Scientist: The target is the catalytic domain-containing protein of a pyruvate/ketoisovalerate oxidoreductase from an unclassified Candidatus Bathyarchaeota, possibly just one domain of it. The binder is an antibody Fv.

Target: MRLEVRIGGFGGQGVITMGHILGTAASLHLRLNAVMTESYGPEARGGACKTDIVVSDAAIDYPKTTRLDCLIAMNPDAYNSYIRDVREGGVVIFDSSLFEIEDKLSGIRYIGVEATKIAQGLGNPQVANVVMLGALSSAIGLFQMNALGSAVTERFPKTSVLNLKALKAGVEAAKRVKE

Starting design: VH: QVQLVQSGAEVKKPGSSVKVSCKASGGTSNKLIISWVRQAPGQGLEWMGWILIPSGTANYAQKFQGRVIITADESSNTAYMELNSLKSEDTAVYYCAKWASPMKVGGQDQSVNALDIWGQGTMVTVSS VL: DIVLTQTPLSLPVSLGDQASISCRSSQSPLQSYPYQEFHWYLQKPGQSPKLLIYKTSNRASGVPDRFSGSGSGTDFTLKISRVEAEDLGVYFCSQSYLFRRITFGAGTKLELK

Structure prediction before any mutation:
Amino acid sequence: MRLEVRIGGFGGQGVITMGHILGTAASLHLRLNAVMTESYGPEARGGACKTDIVVSDAAIDYPKTTRLDCLIAMNPDAYNSYIRDVREGGVVIFDSSLFEIEDKLSGIRYIGVEATKIAQGLGNPQVANVVMLGALSSAIGLFQMNALGSAVTERFPKTSVLNLKALKAGVEAAKRVKE
Amino acid sequence: QVQLVQSGAEVKKPGSSVKVSCKASGGTSNKLIISWVRQAPGQGLEWMGWILIPSGTANYAQKFQGRVIITADESSNTAYMELNSLKSEDTAVYYCAKWASPMKVGGQDQSVNALDIWGQGTMVTVSS
Amino acid sequence: DIVLTQTPLSLPVSLGDQASISCRSSQSPLQSYPYQEFHWYLQKPGQSPKLLIYKTSNRASGVPDRFSGSGSGTDFTLKISRVEAEDLGVYFCSQSYLFRRITFGAGTKLELK
Repeated sequence: MRLEVRIGGFGGQGVITMGHILGTAASLHLRLNAVMTESYGPEARGGACKTDIVVSDAAIDYPKTTRLDCLIAMNPDAYNSYIRDVREGGVVIFDSSLFEIEDKLSGIRYIGVEATKIAQGLGNPQVANVVMLGALSSAIGLFQMNALGSAVTERFPKTSVLNLKALKAGVEAAKRVKE
Repeated sequence: QVQLVQSGAEVKKPGSSVKVSCKASGGTSNKLIISWVRQAPGQGLEWMGWILIPSGTANYAQKFQGRVIITADESSNTAYMELNSLKSEDTAVYYCAKWASPMKVGGQDQSVNALDIWGQGTMVTVSS
Repeated sequence: DIVLTQTPLSLPVSLGDQASISCRSSQSPLQSYPYQEFHWYLQKPGQSPKLLIYKTSNRASGVPDRFSGSGSGTDFTLKISRVEAEDLGVYFCSQSYLFRRITFGAGTKLELK
């Protein structure tokens, strides 16, 4: 098996942190082979960034993504920049509190989650990234809550209660989405 | 190339349990995802769940939740399916199958959510 | 839950015939989007199922050109241009997505008249 996930958004720390959490969940808790890569686009001086996570049951000889199974779009620029890299039958998870997608492609599943609004309701808008990881858990059966929860608490030990609430909220929000 | 070899046929009484093994060999990885699928005589295929051998992480079909336990032993590269409280309608061939390696789609390797390698099957007969 | 409805359930043929097997995915009120991974398996008499067609139209390794798959939305078709004796058995359609549930159709038995 091979699974390719891209997270695109604004600011390196939130997006890169999500990639680190997914990589940890895959390699440490699921005990699969995983490679995380990060990049800033040429126009990304202080703006756009992405992280790619490749997961496989075999050695990863080609660590770059070829066709994404999942795109997490934290803003409209990430969606527009990366939607063409999503394979037919792939999934797009996006923050529907920040933007709507008008030109949805046939053959792609869309899951809009109000991640920023949910994070504000939890008292910290900075956990919107973790809400989006909860949505990923709902969309991809491989990333179960126990693996993601462990990775999140290891990354944020002092705020683990809040981040676990954010994960749970993302799972529940994604379950309620009708596409 | 991976091969999946299952344990032999079993005859069980109603109310008992059965544990079927599925050993993977001949591959380059011990990080396999194994599904269990059953087929009652003259019937179709029914997915029961999957397991990730390295971590023991399992997912179950809702119909079997609470009756089936899927486990793994990473050191022997073996998955197990245990079905409890057996009834006569549990009489079936039980297959293990591997989640597919990437396959060509339009000339490029892509993930495929299919079962590419199947074990030989294990007949479980539940009779009074 | 998704239900896959295969038609026909039994397809008697003569060798050399064309054969066509249909599979329809249910339109459940709770289902909001199309399924992208649709597969066909062949189970020959006394054997385990084998992957035949993956992702609607792609032949698995070693599958002859006489097999073709097509479909979109909820309607999928498997065709055999000229049936040979080795093609006899039960054909199952299947739908799956991203390590979640796998669903199978009830099967179509391809058999001699």

Where is the site?

Colleague: It is mostly loops, with adjoining strands and helices, around target Met1, Leu30 to Asn33, Asp57, Arg87 to Val91 and Gly141. Numbering runs sequentially along each chain, without an antibody scheme. The structures and the effect of every mutation are computed, not measured.

Scientist: The starting design is our baseline. In CDR-H3, heavy Ser111 hydrogen-bonds to the backbone of target Arg2. Would Ser111 to Trp hurt the modelled grip?

Colleague: Yes, predicted binding weakens greatly, with no reliable pose. An indole probably needs more room than exists beside that backbone.

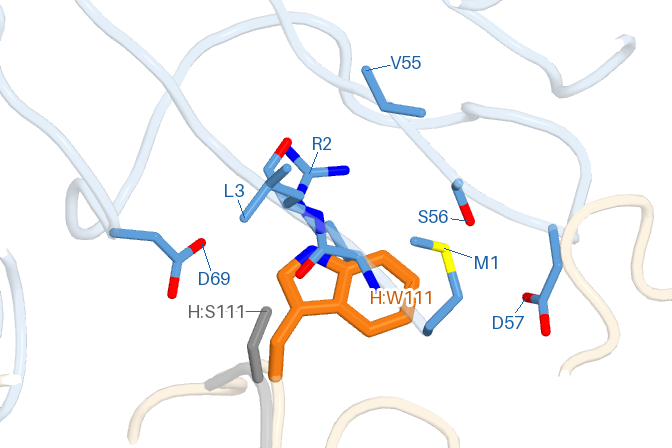
Heavy Ser111 to Trp on the baseline pose near target Arg2 and Leu3, with the old side chain gray, the new orange and target residues blue. Here and below, any dashes link polar atoms that lie close in one sampled model; the discussion ignores those that don't recur across predictions.

Scientist: Heavy Ser55 in CDR-H2 rests against target Leu30. Is binding preserved with Ser55 to Phe?

Colleague: No, it is predicted to fall sharply, and the pose becomes uncertain. Phenylalanine suits leucine chemically, but may be too bulky here.

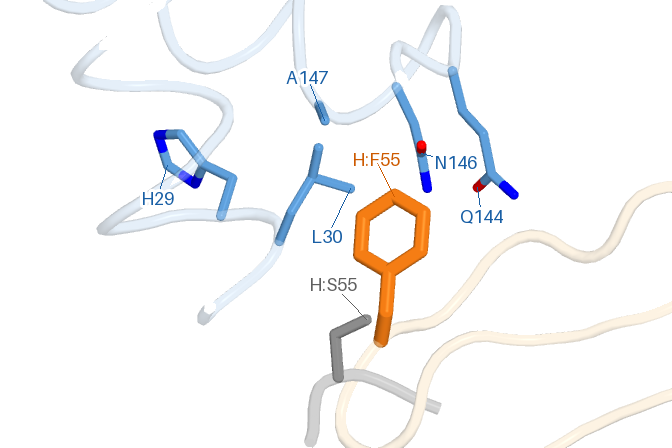
Heavy Ser55 to Phe near target His29, Leu30 and Gln144.

Scientist: Heavy Pro102 in CDR-H3 grazes target Met1. Would Pro102 to Tyr be an upgrade?

Colleague: No, a predicted downgrade, without a dependable pose. Proline may matter more for shaping the loop than for contact.

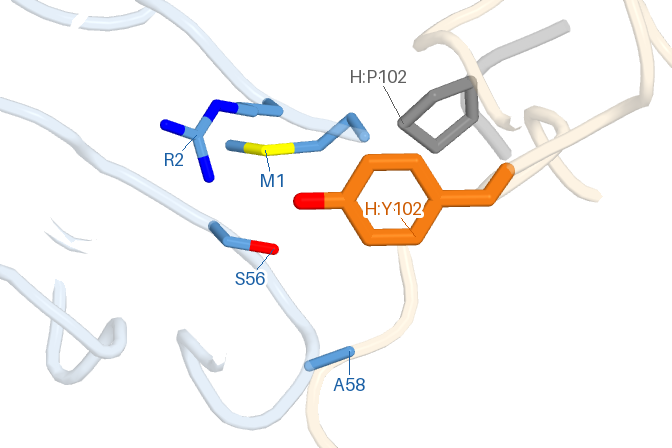
Heavy Pro102 to Tyr near target Met1 and Arg2.

Scientist: Heavy Lys31 in CDR-H1 hydrogen-bonds to the backbone of target Arg31 and lies against Arg31, Leu32, Asn33 and Asp57. Which binds tighter in the model, Lys31 to Leu or the baseline?

Colleague: The baseline, by a wide predicted margin. The mutant cannot be placed confidently. Leucine offers neither a side-chain donor nor a positive charge near Asp57, which may explain it.

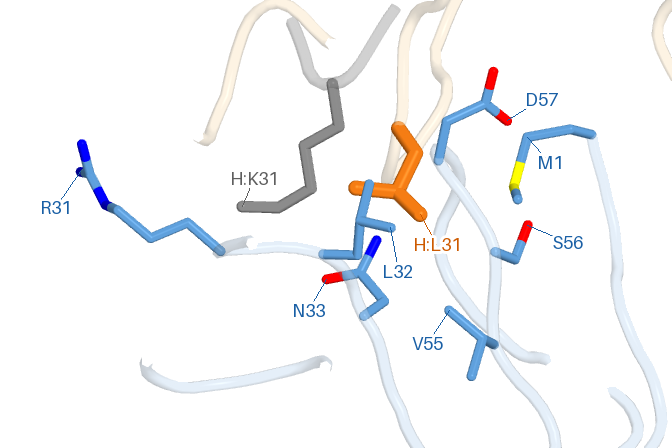
Heavy Lys31 to Leu on the baseline pose near target Arg31, Asn33 and Asp57.

Scientist: Light Tyr97 in CDR-L3 hydrogen-bonds to the backbone of target Gly89. Would Tyr97 to Asp hurt?

Colleague: Yes, expected binding is far weaker, with no settled pose. A short carboxylate may be a poor partner for backbone carbonyls.

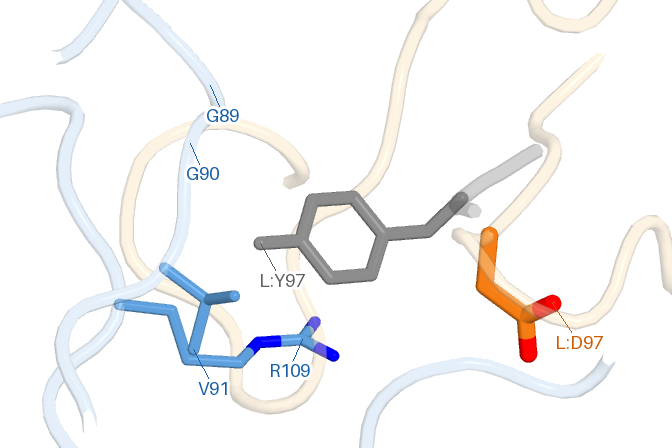
Light Tyr97 to Asp on the baseline pose near target Gly89 and Arg109.

Scientist: Heavy Asn113 in CDR-H3 just brushes target Arg87. Does binding survive Asn113 to Leu?

Colleague: It is much reduced in the prediction, and the placement is unreliable. So faint a contact doesn't explain that; perhaps asparagine supports the loop.

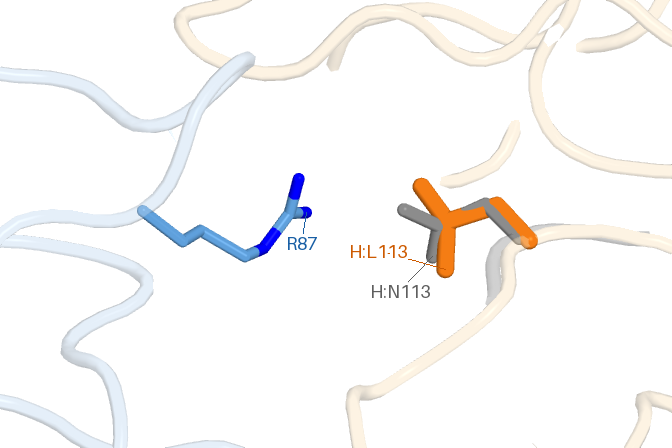
Heavy Asn113 to Leu on the baseline pose near target Arg87.

Scientist: Light Phe99 in CDR-L3 nestles against target Met1, Gly141 and Leu142. Suppose we swap Phe99 to Ile. An upgrade?

Colleague: No, a computed downgrade, with an uncertain pose. Both are hydrophobic, so the ring's breadth probably matters for covering this patch.

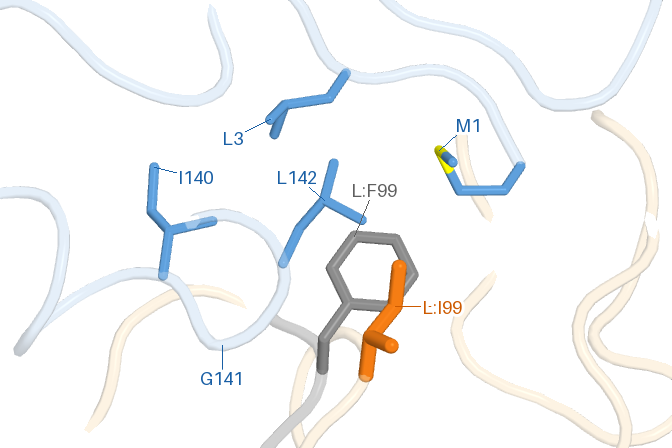
Light Phe99 to Ile near target Met1, Gly141 and Leu142.

Scientist: Heavy Gln110 in CDR-H3 has no lasting target contact. Compare Gln110 to Leu with the baseline: which is favored?

Colleague: The baseline is predicted to bind far more tightly. The mutant has no trustworthy pose, and the contacts offer no explanation.

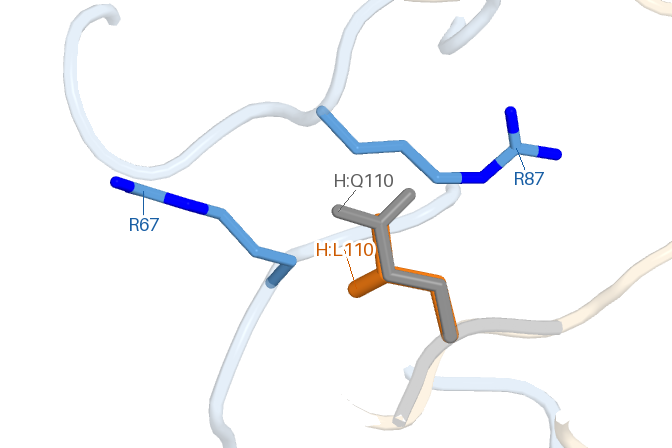
Heavy Gln110 to Leu on the baseline pose near target Arg67 and Arg87.

Scientist: Back to heavy Lys31, with its hydrogen bond to target Arg31. Would Lys31 to His weaken the modelled grip?

Colleague: Yes, the predicted loss is large, and the pose is unresolved. Histidine can donate hydrogen bonds but is shorter and mostly neutral. Together with leucine, it suggests that reach and charge matter.

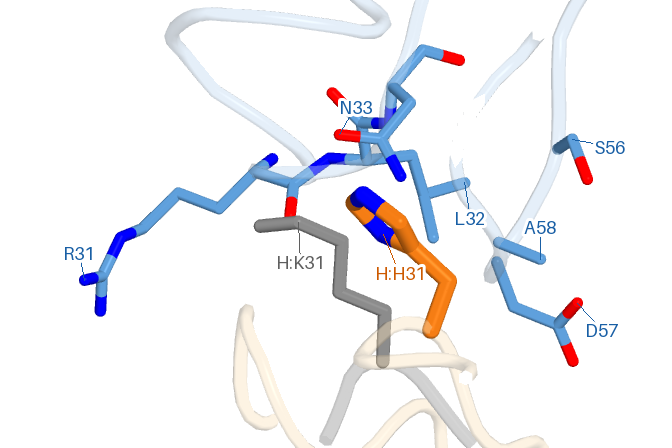
Heavy Lys31 to His on the baseline pose near target Arg31 and Asp57.

Scientist: Light Tyr33 in CDR-L1 leans on target Glu179. Is binding preserved with Tyr33 to Trp?

Colleague: Yes, essentially preserved in the prediction. Tryptophan lies against target Arg109 instead, while light Leu98 loses target Val91. The changes may cancel, and the baseline stays.

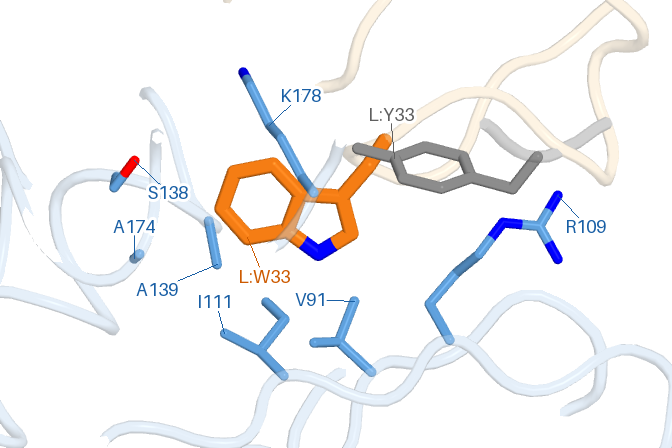
Light Tyr33 to Trp near target Val91 and Arg109, with the baseline laid onto the new pose.

Scientist: Heavy Pro54 touches target Arg31 and makes a backbone hydrogen bond to it, heavy Thr57 meets Leu30 and Gln144, and light Tyr33 meets Glu179. Would Pro54 to Phe, Thr57 to Tyr and Tyr33 to Asn together be an upgrade?

Colleague: No, a large predicted downgrade, with no credible pose. The new rings might crowd CDR-H2, but no single mutation can be blamed.

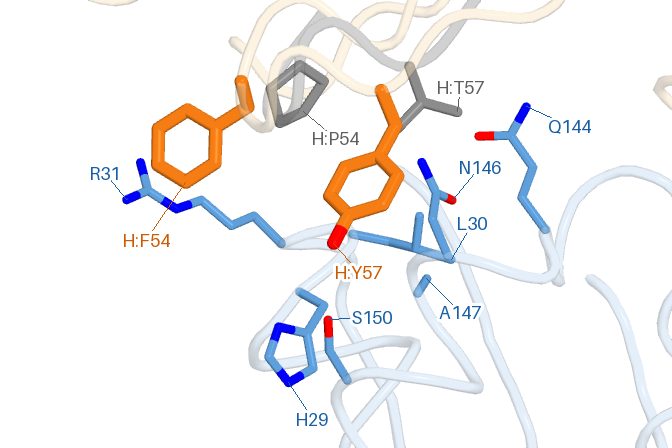
Heavy Pro54 to Phe and Thr57 to Tyr near target Leu30, Arg31 and Gln144.

Scientist: Heavy Asn59 skims target Gln144, heavy Ser111 bonds to Arg2, and light Phe99 covers Met1, Gly141 and Leu142. Combine Asn59 to Trp, Ser111 to Pro and Phe99 to Pro. Mutant or baseline?

Colleague: The baseline has much tighter predicted binding, and the mutant's placement is doubtful. Prolines could distort both CDR3 loops, though the causes cannot be separated.

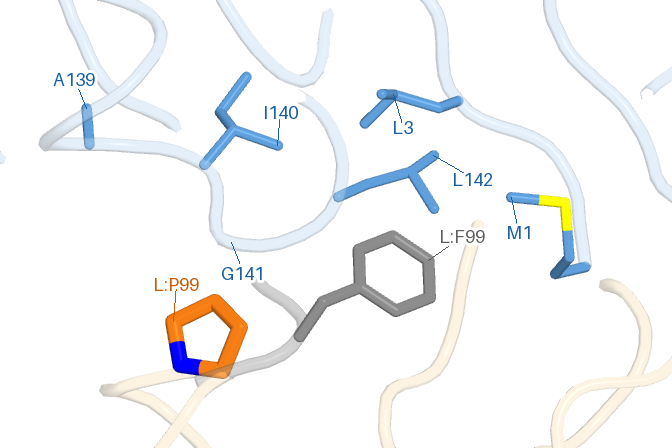
Light Phe99 to Pro on the baseline pose near target Met1, Gly141 and Leu142.

Scientist: Would heavy Ser111 to Gly hurt, given serine's hydrogen bond to the backbone of target Arg2?

Colleague: No, it greatly improves predicted binding and becomes the baseline. Glycine only grazes Arg2. Light Tyr35 gains contact with target Gly89, while heavy Pro54 stops packing against Arg31 and light Leu98 leaves Val91. Minimal bulk or extra flexibility may let the loop settle, consistent with the tryptophan and proline mutants.

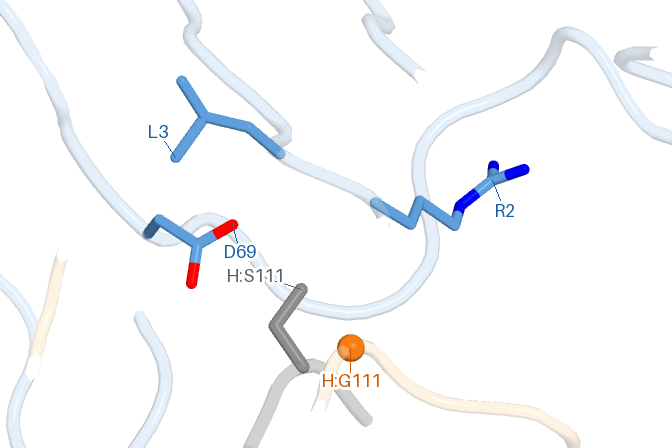
Heavy Ser111 to Gly near target Arg2, Leu3 and Asp69.

Scientist: Heavy Pro54 now keeps just its backbone hydrogen bond to target Arg31. Is binding preserved with Pro54 to Val?

Colleague: Preserved and improved, the model predicts, so this becomes the baseline. Valine keeps the bond and restores packing against Arg31, and light Tyr35 reaches target Gly107. A compact hydrophobic group probably suits the aliphatic stretch of that arginine.

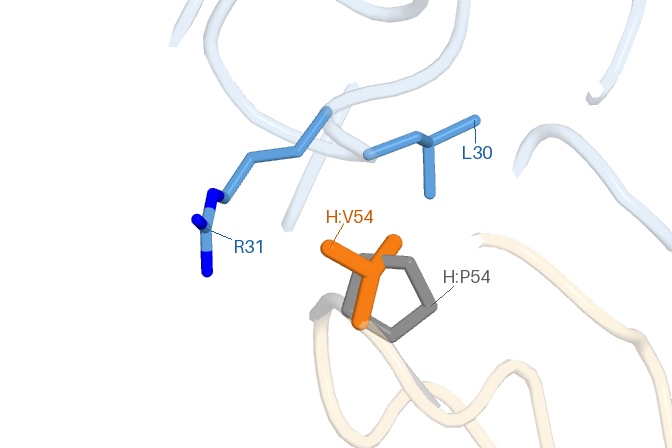
Heavy Pro54 to Val near target Leu30 and Arg31.

Scientist: In this baseline, heavy Trp50 contacts target Leu142, light Tyr35 lies along Glu88, Gly89 and Gly107, and light Tyr97 has no stable contact. Would Trp50 to Phe, Tyr35 to Asn and Tyr97 to His be an upgrade?

Colleague: No, a steep predicted downgrade. Phe50 hardly reaches target Gly141, Asn35 bonds backbone to backbone with Gly89, and His97 finds no steady partner. Heavy Ile33 gains target Met1, but light Phe99 loses Leu3. Thinner packing near Leu142 could contribute, though nothing isolates it.

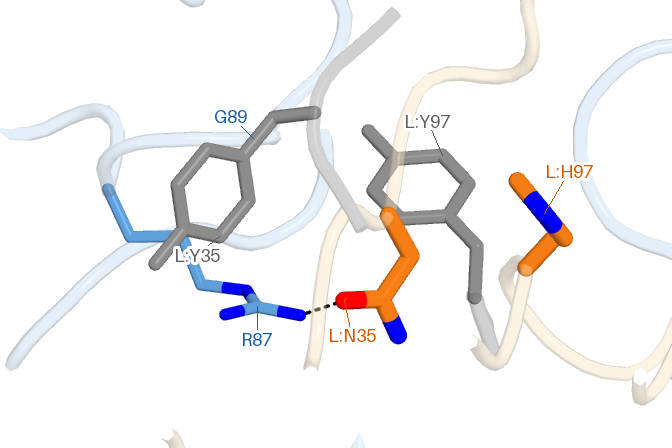
Light Tyr35 to Asn and Tyr97 to His near target Arg87 and Gly89, with the baseline laid onto the new pose.

Scientist: Heavy Asp109 brushes target Thr66, and those light tyrosines are as before. Which is favored: Asp109 to Gln with light Tyr35 to Ala and Tyr97 to Arg, or the baseline?

Colleague: The mutant is predicted to bind more tightly, and all three mutations carry forward. Gln109 still brushes Thr66, Ala35 grazes Gly89, and Arg97 sits near target Arg109 despite their like charges. Light Tyr33, Gln36 and Leu98 gain target Glu179, Gly89 and Val91 respectively, while light Phe99 loses Leu3. Removing the Tyr35 ring may let its neighbors approach, but the credit belongs to the set.

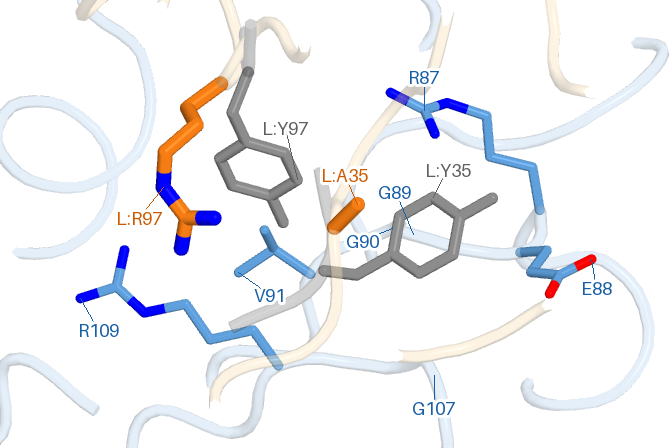
Light Tyr35 to Ala and Tyr97 to Arg near target Glu88, Gly89 and Arg109.

Scientist: Light Arg100 in CDR-L3 is also near target Arg109. It hydrogen-bonds to the backbone of Ser138 and rests on Ala139. Would Arg100 to Ile hurt?

Colleague: Yes, it weakens predicted binding, so the baseline stays. Isoleucine keeps only the Ala139 contact, although heavy Ser101 gains a hydrogen bond to target Asp57. The Ser138 bond may be worth more than relief from charge repulsion.

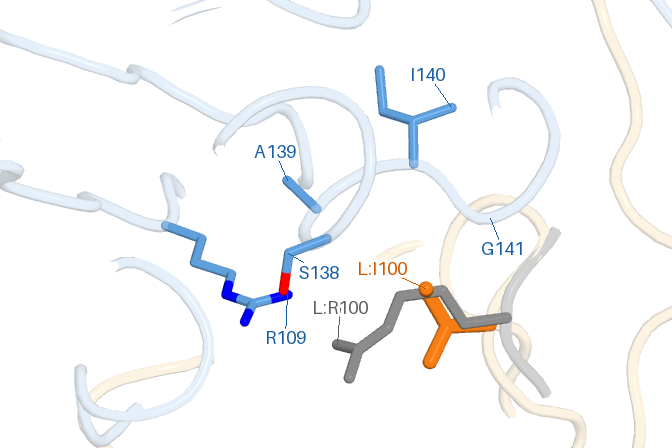
Light Arg100 to Ile near target Arg109, Ser138 and Ala139.

Scientist: Which design is best overall?

Colleague: The one combining heavy Pro54 to Val, Asp109 to Gln and Ser111 to Gly with light Tyr35 to Ala and Tyr97 to Arg. Its predicted binding is far better than at the start, with a confidently modelled interface.

Final design: VH: QVQLVQSGAEVKKPGSSVKVSCKASGGTSNKLIISWVRQAPGQGLEWMGWILIVSGTANYAQKFQGRVIITADESSNTAYMELNSLKSEDTAVYYCAKWASPMKVGGQQQGVNALDIWGQGTMVTVSS VL: DIVLTQTPLSLPVSLGDQASISCRSSQSPLQSYPAQEFHWYLQKPGQSPKLLIYKTSNRASGVPDRFSGSGSGTDFTLKISRVEAEDLGVYFCSQSRLFRRITFGAGTKLELK

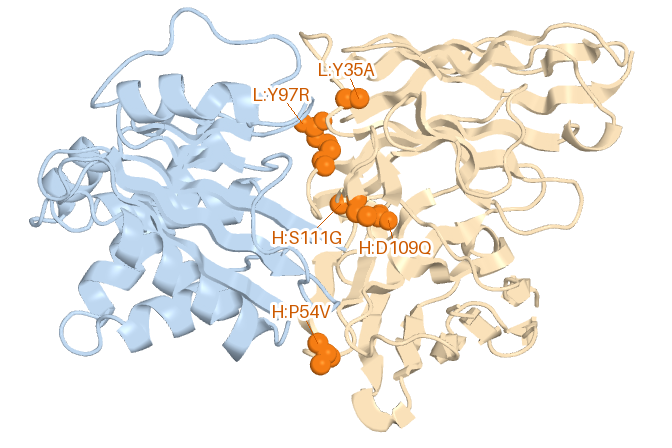
The final complex, with the target pale blue, the binder pale orange and side chains changed from the start as orange spheres.

Scientist: What does this target want from a binder?

Colleague: Around target Leu30 to Asn33 and Asp57, the predictions favor a long, positive donor at heavy Lys31, compact hydrophobic packing at heavy Val54 and a small residue at heavy Ser55. Beside target Arg2, they favor glycine at heavy 111.

Across target Met1, Gly141 and Leu142, they favor the aromatic ring of light Phe99, with heavy Trp50 and light Leu98 alongside, and light Arg100 as a donor to the Ser138 backbone. Salt bridges from heavy Glu74 to target Arg31 and light Glu37 to target Arg87 also appear, though their value is untested. Heavy Gln109, light Ala35 and light Arg97 are supported only together.

The predictions argue against large rings at heavy 55, 102 and 111, aspartate at light 97, and leucine at heavy 110 or 113, even though those last positions make little or no target contact.